The starting design is a 65-residue minibinder whose first strand pairs with a strand of its target, a DUF3052 family protein from Actinomycetota.

Target sequence: MFVTERVRLERRLARLVAAIEPDGMIWVAWPKKAARVPTDVTEDVVRELALAAGVVDVKVCAIDATWSGLKLVVRVADRRR

Starting design: DEKELKKRAAELIEDVKKGKGAVIVFIVPDSVSPEEKKKMKKTARKIYRILKKHAPNVRLEIIED

The predicted pose of the binder on its target:
């Protein structure tokens, strides 16, 4: 993944984190490897971007034949104000 | 098939129903053809429609990257 793409994804995720309720959730879906979609986005990339944006992953699941999903929540210590 | 999608995504649906709010974000790669993007977005919107039925407060975000 090019650095500019990663920065753009990180910024979008951070904006969403700021917009949700502190006890809300974000599910991020990316193409699973078995779908053979040419992409550099992986579970590890999504997890890394999530941590940088101030959220943590709590579970992963296959959504369908194309998509994998990662559940993200705000860290309990950050659920203030 | 909608019934099959519901079975595969049951955990996702249940989580979104129980939560105080959810955003589902689909990352659609720019590296695929416009036709493939259209198919992926269609699939993503289908999933969102099912989630919305069960949790009206769910929001959709599609990121083309």
């Amino acid at each position: 993944m090019f650095v500019t793409e990663r920065v753009r994804l990180e910024r979008r995720l951070a904006r969403l984190v700021a917009a949700i309720e502190p006890d809300g959730m974000i599910w991020v879906a990316w193409p699973k490897k078995a779908a053979r979609v040419p992409t550099d986005v992986t579970e590890d990339v999504v997890r890394e971007l999530a941590l940088a944006a101030g959220v943590v992953d709590v579970k992963v699941c296959a959504i369908d034949a194309t998509w994998s999903g990662l559940k993200l929540v705000v860290r309990v210590a950050d659920r203030r104000r | 098939d909608e019934k099959e999608l519901k079975k595969r995504a049951a955990e996702l649906i249940e989580d979104v129903k129980k939560g105080k709010g959810a955003v589902i974000v689909f990352i659609v790669p720019d590296s695929v053809s416009p036709e493939e993007k259209k198919k992926m977005k269609k699939t993503a919107r289908k999933i969102y429609r099912i989630l919305k039925k069960h949790a009206p407060n769910v929001r959709l975000e599609i990121i083309e990257d």

Binder residues 21 to 27 form backbone hydrogen bonds with target Met25, Trp27 and Ala29. The binder's first helix faces target Lys59 and Lys71, its second helix reaches target Trp67, and its second strand lies against a target helix. All structures and binding changes here come from computation, not laboratory measurement.

Each candidate is made from the running best, initially the starting design. Residues belong to the binder unless marked as the target's.

Problem: Is the variant with tyrosine in place of Ile63 expected to be worse at binding the target than the running best?

Solution: No, it is predicted to be equivalent. Both side chains rest against target Leu9 and Arg12 from the second strand. Tyrosine adds a hydrogen bond to that leucine's backbone without evident benefit, so isoleucine stays.

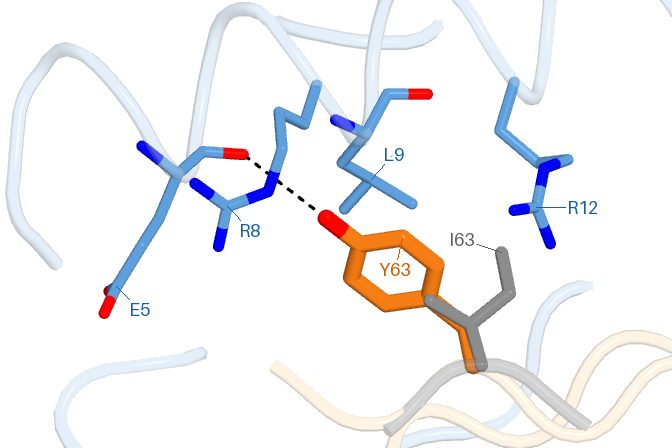
Tyrosine (orange) in place of Ile63 (gray), with target Leu9 and Arg12 (blue). The close-ups each come from a single predicted structure, whose polar contacts are dashed; the text goes by what most predictions agree on, which may be fewer bonds.

Problem: Is complex formation favoured or disfavoured by glycine in place of Ser31?

Solution: Neither, according to the prediction. This loop serine's hydrogen bond to the backbone of target Pro38 disappears, perhaps offset by a new one from Asp30's backbone to target Glu5. Serine stays.

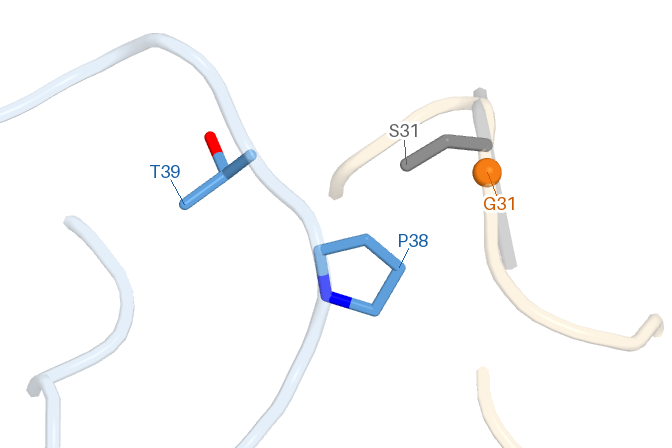
Glycine in place of Ser31, with target Pro38 and Thr39.

Problem: What would you expect tyrosine in place of Arg8, asparagine in place of Asp15, glutamine in place of Ile24 and isoleucine in place of Phe26 to do to binding, if anything?

Solution: They are expected to weaken it greatly. The candidate cannot be placed reliably, so its contacts are unknown. Neutral asparagine cannot reproduce Asp15's salt bridges to target Lys59 and Lys71, which may contribute.

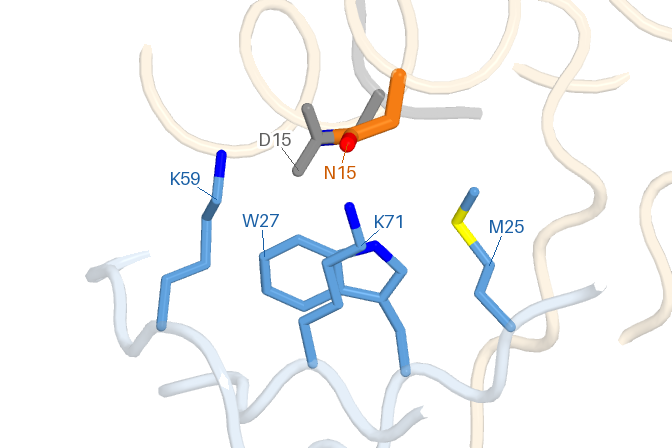
Asparagine in place of Asp15, overlaid on the earlier pose, with target Trp27, Lys59 and Lys71.

Problem: True or false: valine in place of Ile24 strengthens modelled binding.

Solution: False; predicted binding is essentially unchanged. Valine, a carbon smaller and also well suited to strands, still touches target Trp27. The running best keeps isoleucine.

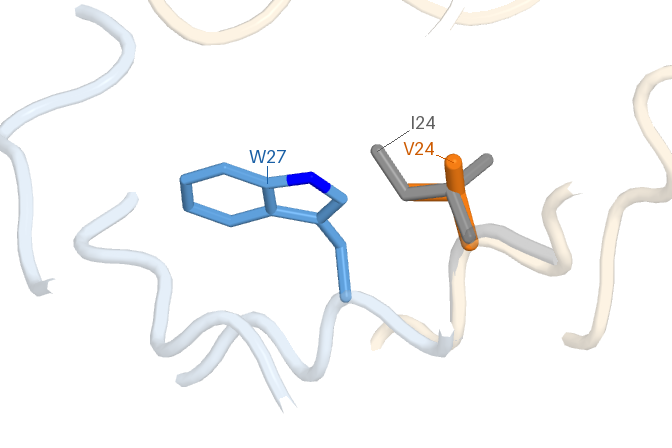
Valine in place of Ile24, with target Trp27.

Problem: Would the binder be predicted to bind better or worse with glutamate in place of Arg8?

Solution: Better, in the model, and this becomes the running best. Arginine only grazes target residues 62 to 64, whereas glutamate lies against target Asp64. Two acids should repel, so the gain may come from the first helix settling differently: Ala9 now makes a backbone hydrogen bond with target Ile63, and Glu11 reaches target Cys61.

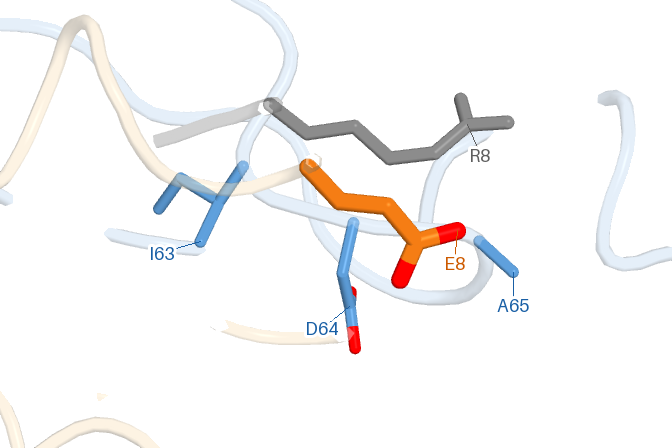
Glutamate in place of Arg8, with target Ile63, Asp64 and Ala65.

Problem: If the binder carried isoleucine in place of Glu8, glutamine in place of Asp15, histidine in place of Phe26 and tyrosine in place of Val28, would computed binding get stronger?

Solution: No, it is predicted to weaken sharply. No trustworthy arrangement emerges to explain why. The mutations remove Asp15's charge and alter Phe26 and Val28, both hydrophobic partners of target Trp67, and either change could matter.

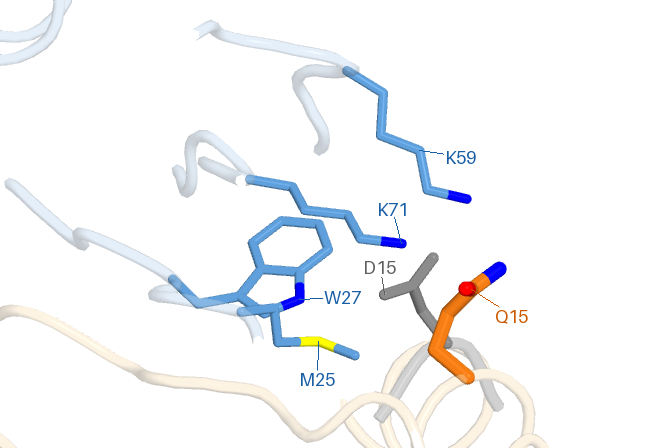
Glutamine in place of Asp15, overlaid on the earlier pose, with target Trp27, Lys59 and Lys71.

Problem: Is the variant with glycine in place of Asp15, valine in place of Ala22, phenylalanine in place of Ile24 and histidine in place of Phe26 predicted to be worse at binding than the running best?

Solution: Yes, it is computed to be far worse. The mutated strand positions keep their partners, but glycine forfeits the salt bridges to target Lys59 and Lys71 and a hydrogen bond to target Trp27. Glu8 and Ala9 lose contacts too, suggesting a loosened first helix.

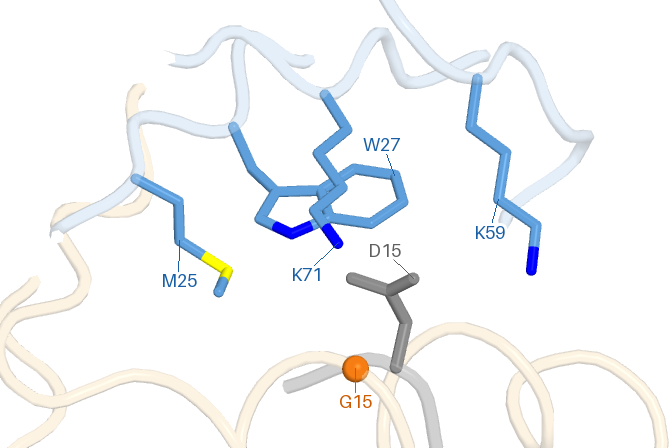
Glycine in place of Asp15, with target Trp27, Lys59 and Lys71.

Problem: Is complex formation favoured or disfavoured by proline in place of Lys20?

Solution: Disfavoured, the prediction says. Proline keeps this loop's contact with target Asp23 and adds target Glu21 and Gly24, yet the first-helix contacts that came with Glu8 vanish. Its rigid ring may shift the preceding helix.

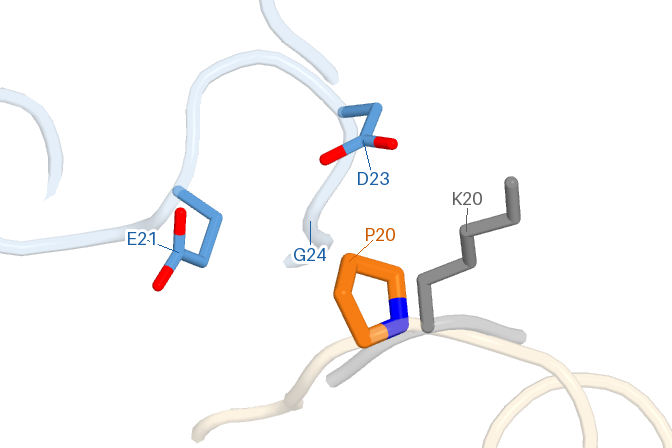
Proline in place of Lys20, with target Glu21, Asp23 and Gly24.

Problem: What effect on binding, if any, would you expect from serine in place of Gly21, isoleucine in place of Val23, valine in place of Ile24 and asparagine in place of Asp65?

Solution: Stronger binding is predicted, and all four enter the running best. Ser21 adds a hydrogen bond to target Glu21, which also gains a salt bridge with Arg59. The larger Ile23 reaches hydrophobic target Leu16 and Ile20, Val24 remains on target Trp27, and Asn65 removes a negative charge near target Glu5. No single mutation can be credited.

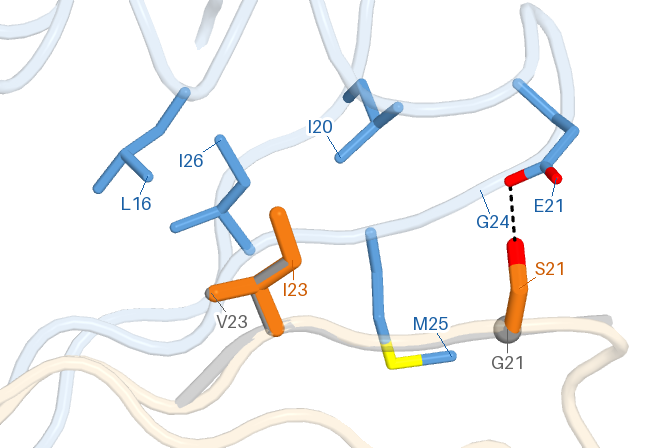
Isoleucine in place of Val23 and serine in place of Gly21, with target Leu16, Ile20 and Glu21.

Problem: True or false: in this new running best, proline in place of Lys20 strengthens predicted binding.

Solution: False; modelled binding hardly changes, and lysine stays. Its salt bridge with target Asp23 gives way to simple contact. This time the first helix keeps its contacts, which may explain why the same mutation is now tolerated.

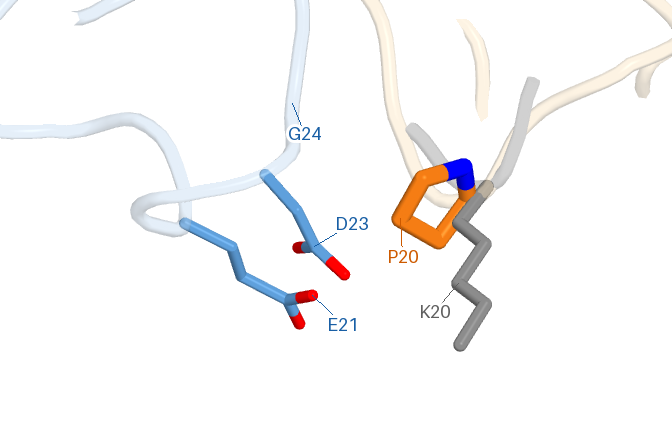
Proline in place of Lys20, with target Glu21, Asp23 and Gly24.

Problem: Would the binder be expected to bind better or worse with threonine in place of Ser21, leucine in place of Ile27, histidine in place of Ser31 and tyrosine in place of Met40?

Solution: Much worse, by the computation. The serines' hydrogen bonds to target Glu21 and Pro38 are lost. Leu27 trades target Val41 for target Trp30, and Tyr40, on the second helix, trades target Val37 for target Thr66. These disturbances may add up.

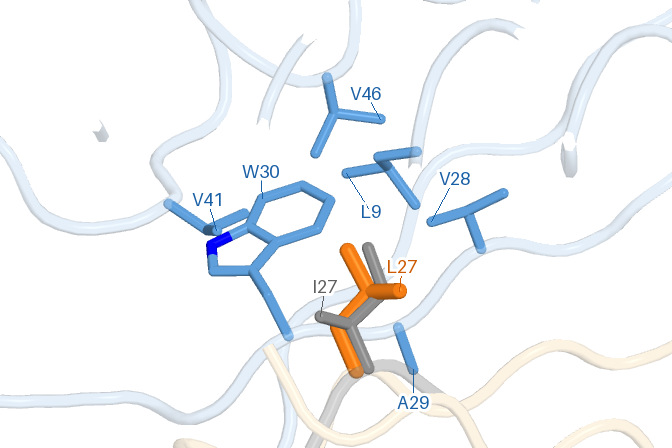
Leucine in place of Ile27, with target Leu9, Val28, Trp30 and Val41.

Problem: If the binder carried leucine in place of Glu8, aspartate in place of Glu11, tyrosine in place of Phe26 and glutamine in place of Ile63, would modelled binding get stronger?

Solution: No, a large weakening is predicted, although Gln63 adds hydrogen bonds to the target helix and Tyr26 keeps phenylalanine's partners. Position 8 moves from target Asp64 to target Trp27 and Ile63, the shorter Asp11 misses target Cys61, and Asp15 loses its hydrogen bond. A displaced first helix may be responsible.

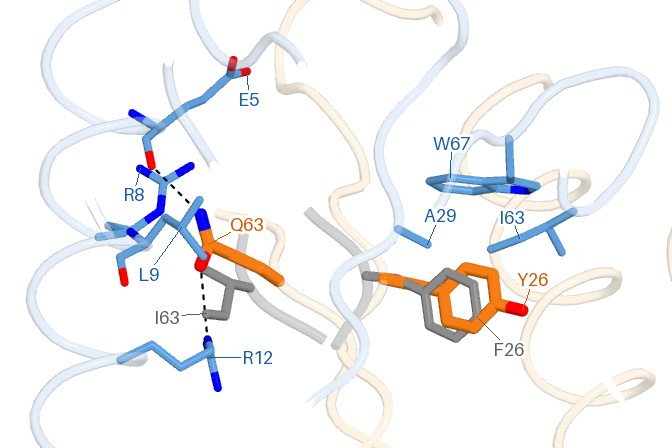
Glutamine in place of Ile63 and tyrosine in place of Phe26, with target Leu9, Arg12, Ala29 and Trp67.

Problem: Is the variant with tyrosine in place of Glu8, isoleucine in place of Gly19, glutamine in place of Ile27 and leucine in place of Ala44 expected to be worse at binding than the running best?

Solution: Yes, far worse in the model, despite added contacts at positions 8, 19 and 44. Polar Gln27 keeps the backbone pairing but loses target Leu9 and Val28, plausibly a poor match for that greasy patch. Ala9 also lets go of target Ile63.

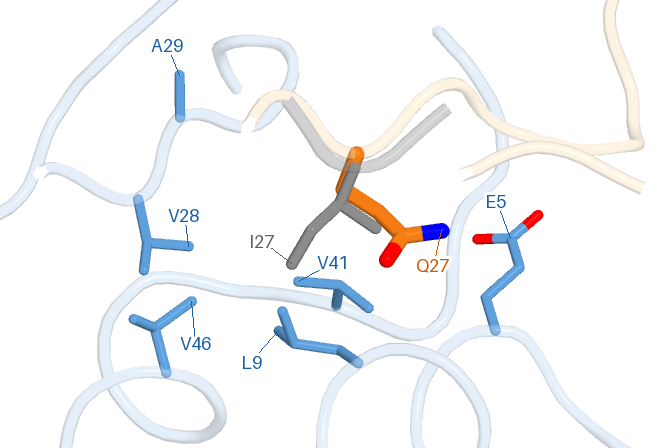
Glutamine in place of Ile27, with target Leu9, Val28 and Val41.

Problem: Is complex formation favoured or disfavoured by serine in place of Ala9, leucine in place of Asp15, phenylalanine in place of Val24 and tyrosine in place of Asn65?

Solution: It is predicted to be strongly disfavoured. Leu15 still touches target Trp27 and Lys59 but cannot form salt bridges, and Ser9 loses the backbone bond to target Ile63. Tyr65's new contacts, including a hydrogen bond to target Thr39, apparently cannot compensate.

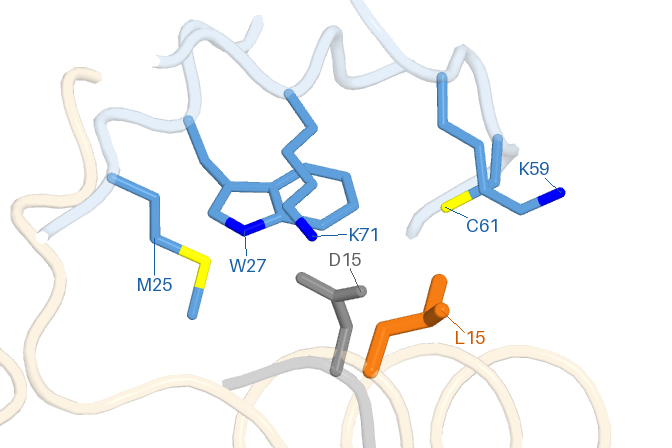
Leucine in place of Asp15, with target Trp27, Lys59 and Lys71.

Problem: What would you expect glycine in place of Ser21 to do to binding, if anything?

Solution: Probably nothing, the model suggests, and serine stays. Both the serine's hydrogen bond and Arg59's salt bridge to target Glu21 disappear, so the earlier gain probably owes more to the mutations that accompanied Ser21.

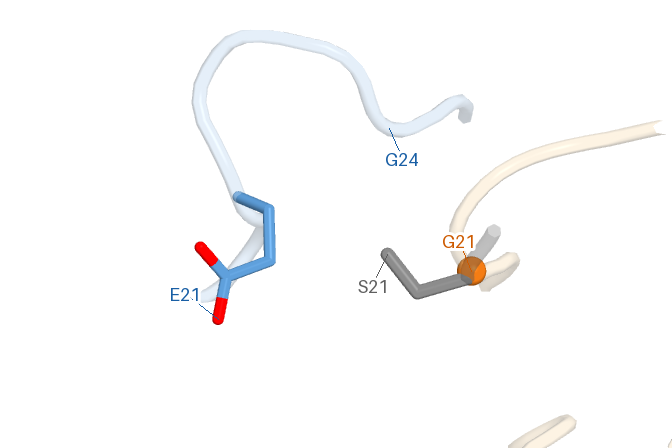
Glycine in place of Ser21, with target Glu21 and Gly24.

Problem: True or false: lysine in place of Glu8, tyrosine in place of Ile27, isoleucine in place of Met40 and methionine in place of Glu61 together strengthen predicted binding.

Solution: False; computed binding gets much weaker. Tyr27, perhaps too bulky, loses target Leu9 and Val28, while Ile40 loses target Pro31 and Val37. Uncharged Met61 gives up the second strand's salt bridge to target Arg12. Any of these could contribute.

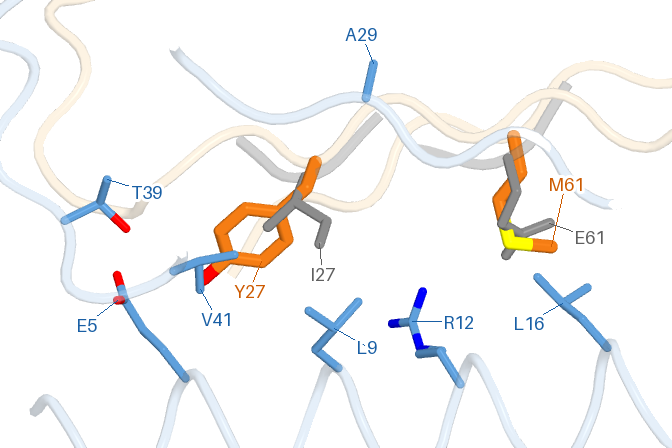
Tyrosine in place of Ile27 and methionine in place of Glu61, with target Leu9, Arg12, Leu16 and Val41.

Problem: Would the binder be predicted to bind better or worse with leucine in place of Ala22, threonine in place of Val25, valine in place of Ile27 and alanine in place of Ile47?

Solution: Far worse, as modelled. Leu22 stays on target Met25, but Thr25 loses target Leu16, Val27 loses target Val28 and Val41, and Ala47 scarcely reaches target Ile63. The backbone pairing survives, suggesting that it needs hydrophobic support.

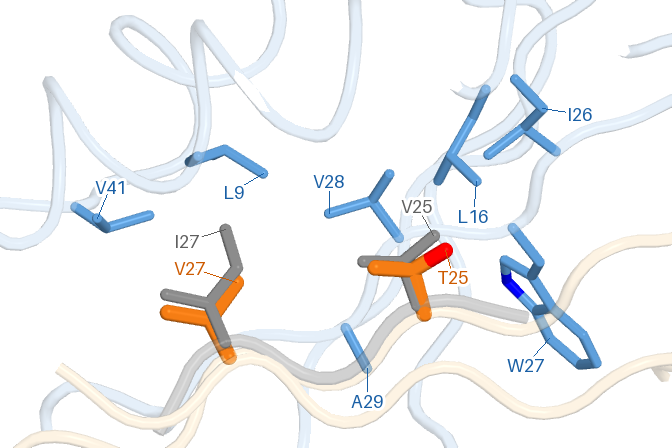
Valine in place of Ile27 and threonine in place of Val25, with target Leu9, Leu16, Val28 and Val41.

Problem: If the binder carried isoleucine in place of Pro29, would computed binding get stronger?

Solution: No, it is expected to weaken. Local contacts do not explain this, since isoleucine keeps target Pro31 and Thr39 and adds target Val37. Proline may help by stiffening the loop after the paired strand. Links to target Glu21 also vanish, but those seemed dispensable earlier.

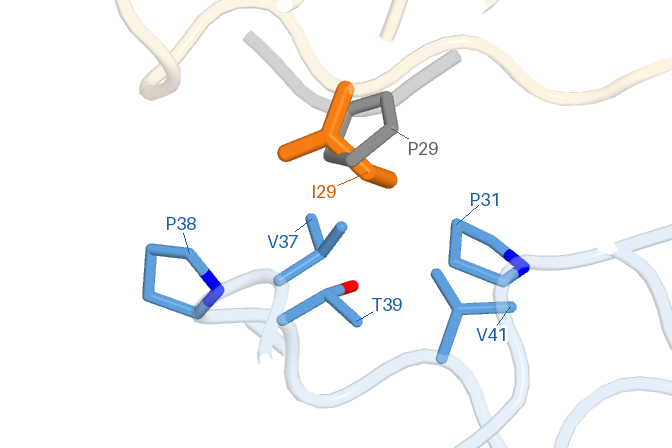
Isoleucine in place of Pro29, with target Pro31, Val37 and Thr39.

The best design overall differs from the start by carrying Glu8, Ser21, Ile23, Val24 and Asn65. It is predicted to bind better, with a confidently modelled interface.

Final design: DEKELKKEAAELIEDVKKGKSAIVVFIVPDSVSPEEKKKMKKTARKIYRILKKHAPNVRLEIIEN

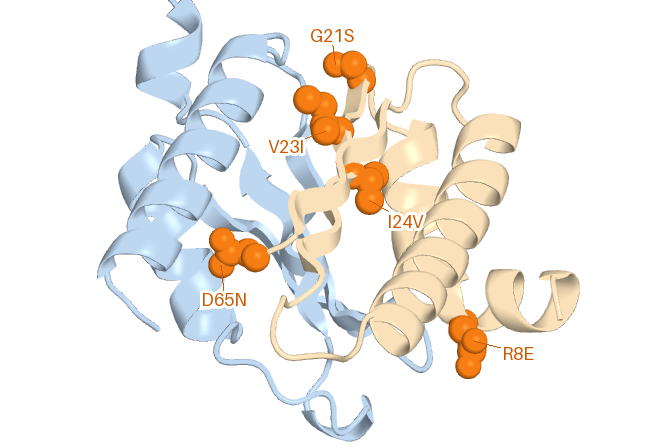
The final complex, with the target pale blue, the binder pale orange and side chains that differ from the start as orange spheres.

Against this target, the predictions favour a strand paired with target Met25, Trp27 and Ala29 and lined with hydrophobic side chains. Branched Ile23, Val25 and Ile27 cover target Leu9, Leu16, Ile20, Val28 and Val41. On the other face, valine or isoleucine at 24 meets target Trp27, and aromatic Phe26 joins Met40 against target Trp67. Acids meet the target's basic residues: Asp15 pairs with target Lys59 and Lys71, and Glu61 with target Arg12.

Single mutations favour glutamate over arginine at 8 and proline over isoleucine at 29, while hydrogen bonds from positions 21, 31 and 63 make little predicted difference. The predictions argue against proline at 20, which is neutral at best, and against replacing Asp15, Phe26 or Ile27. Every candidate that alters one of those three fares far worse, though always alongside other mutations, so their individual importance remains an inference.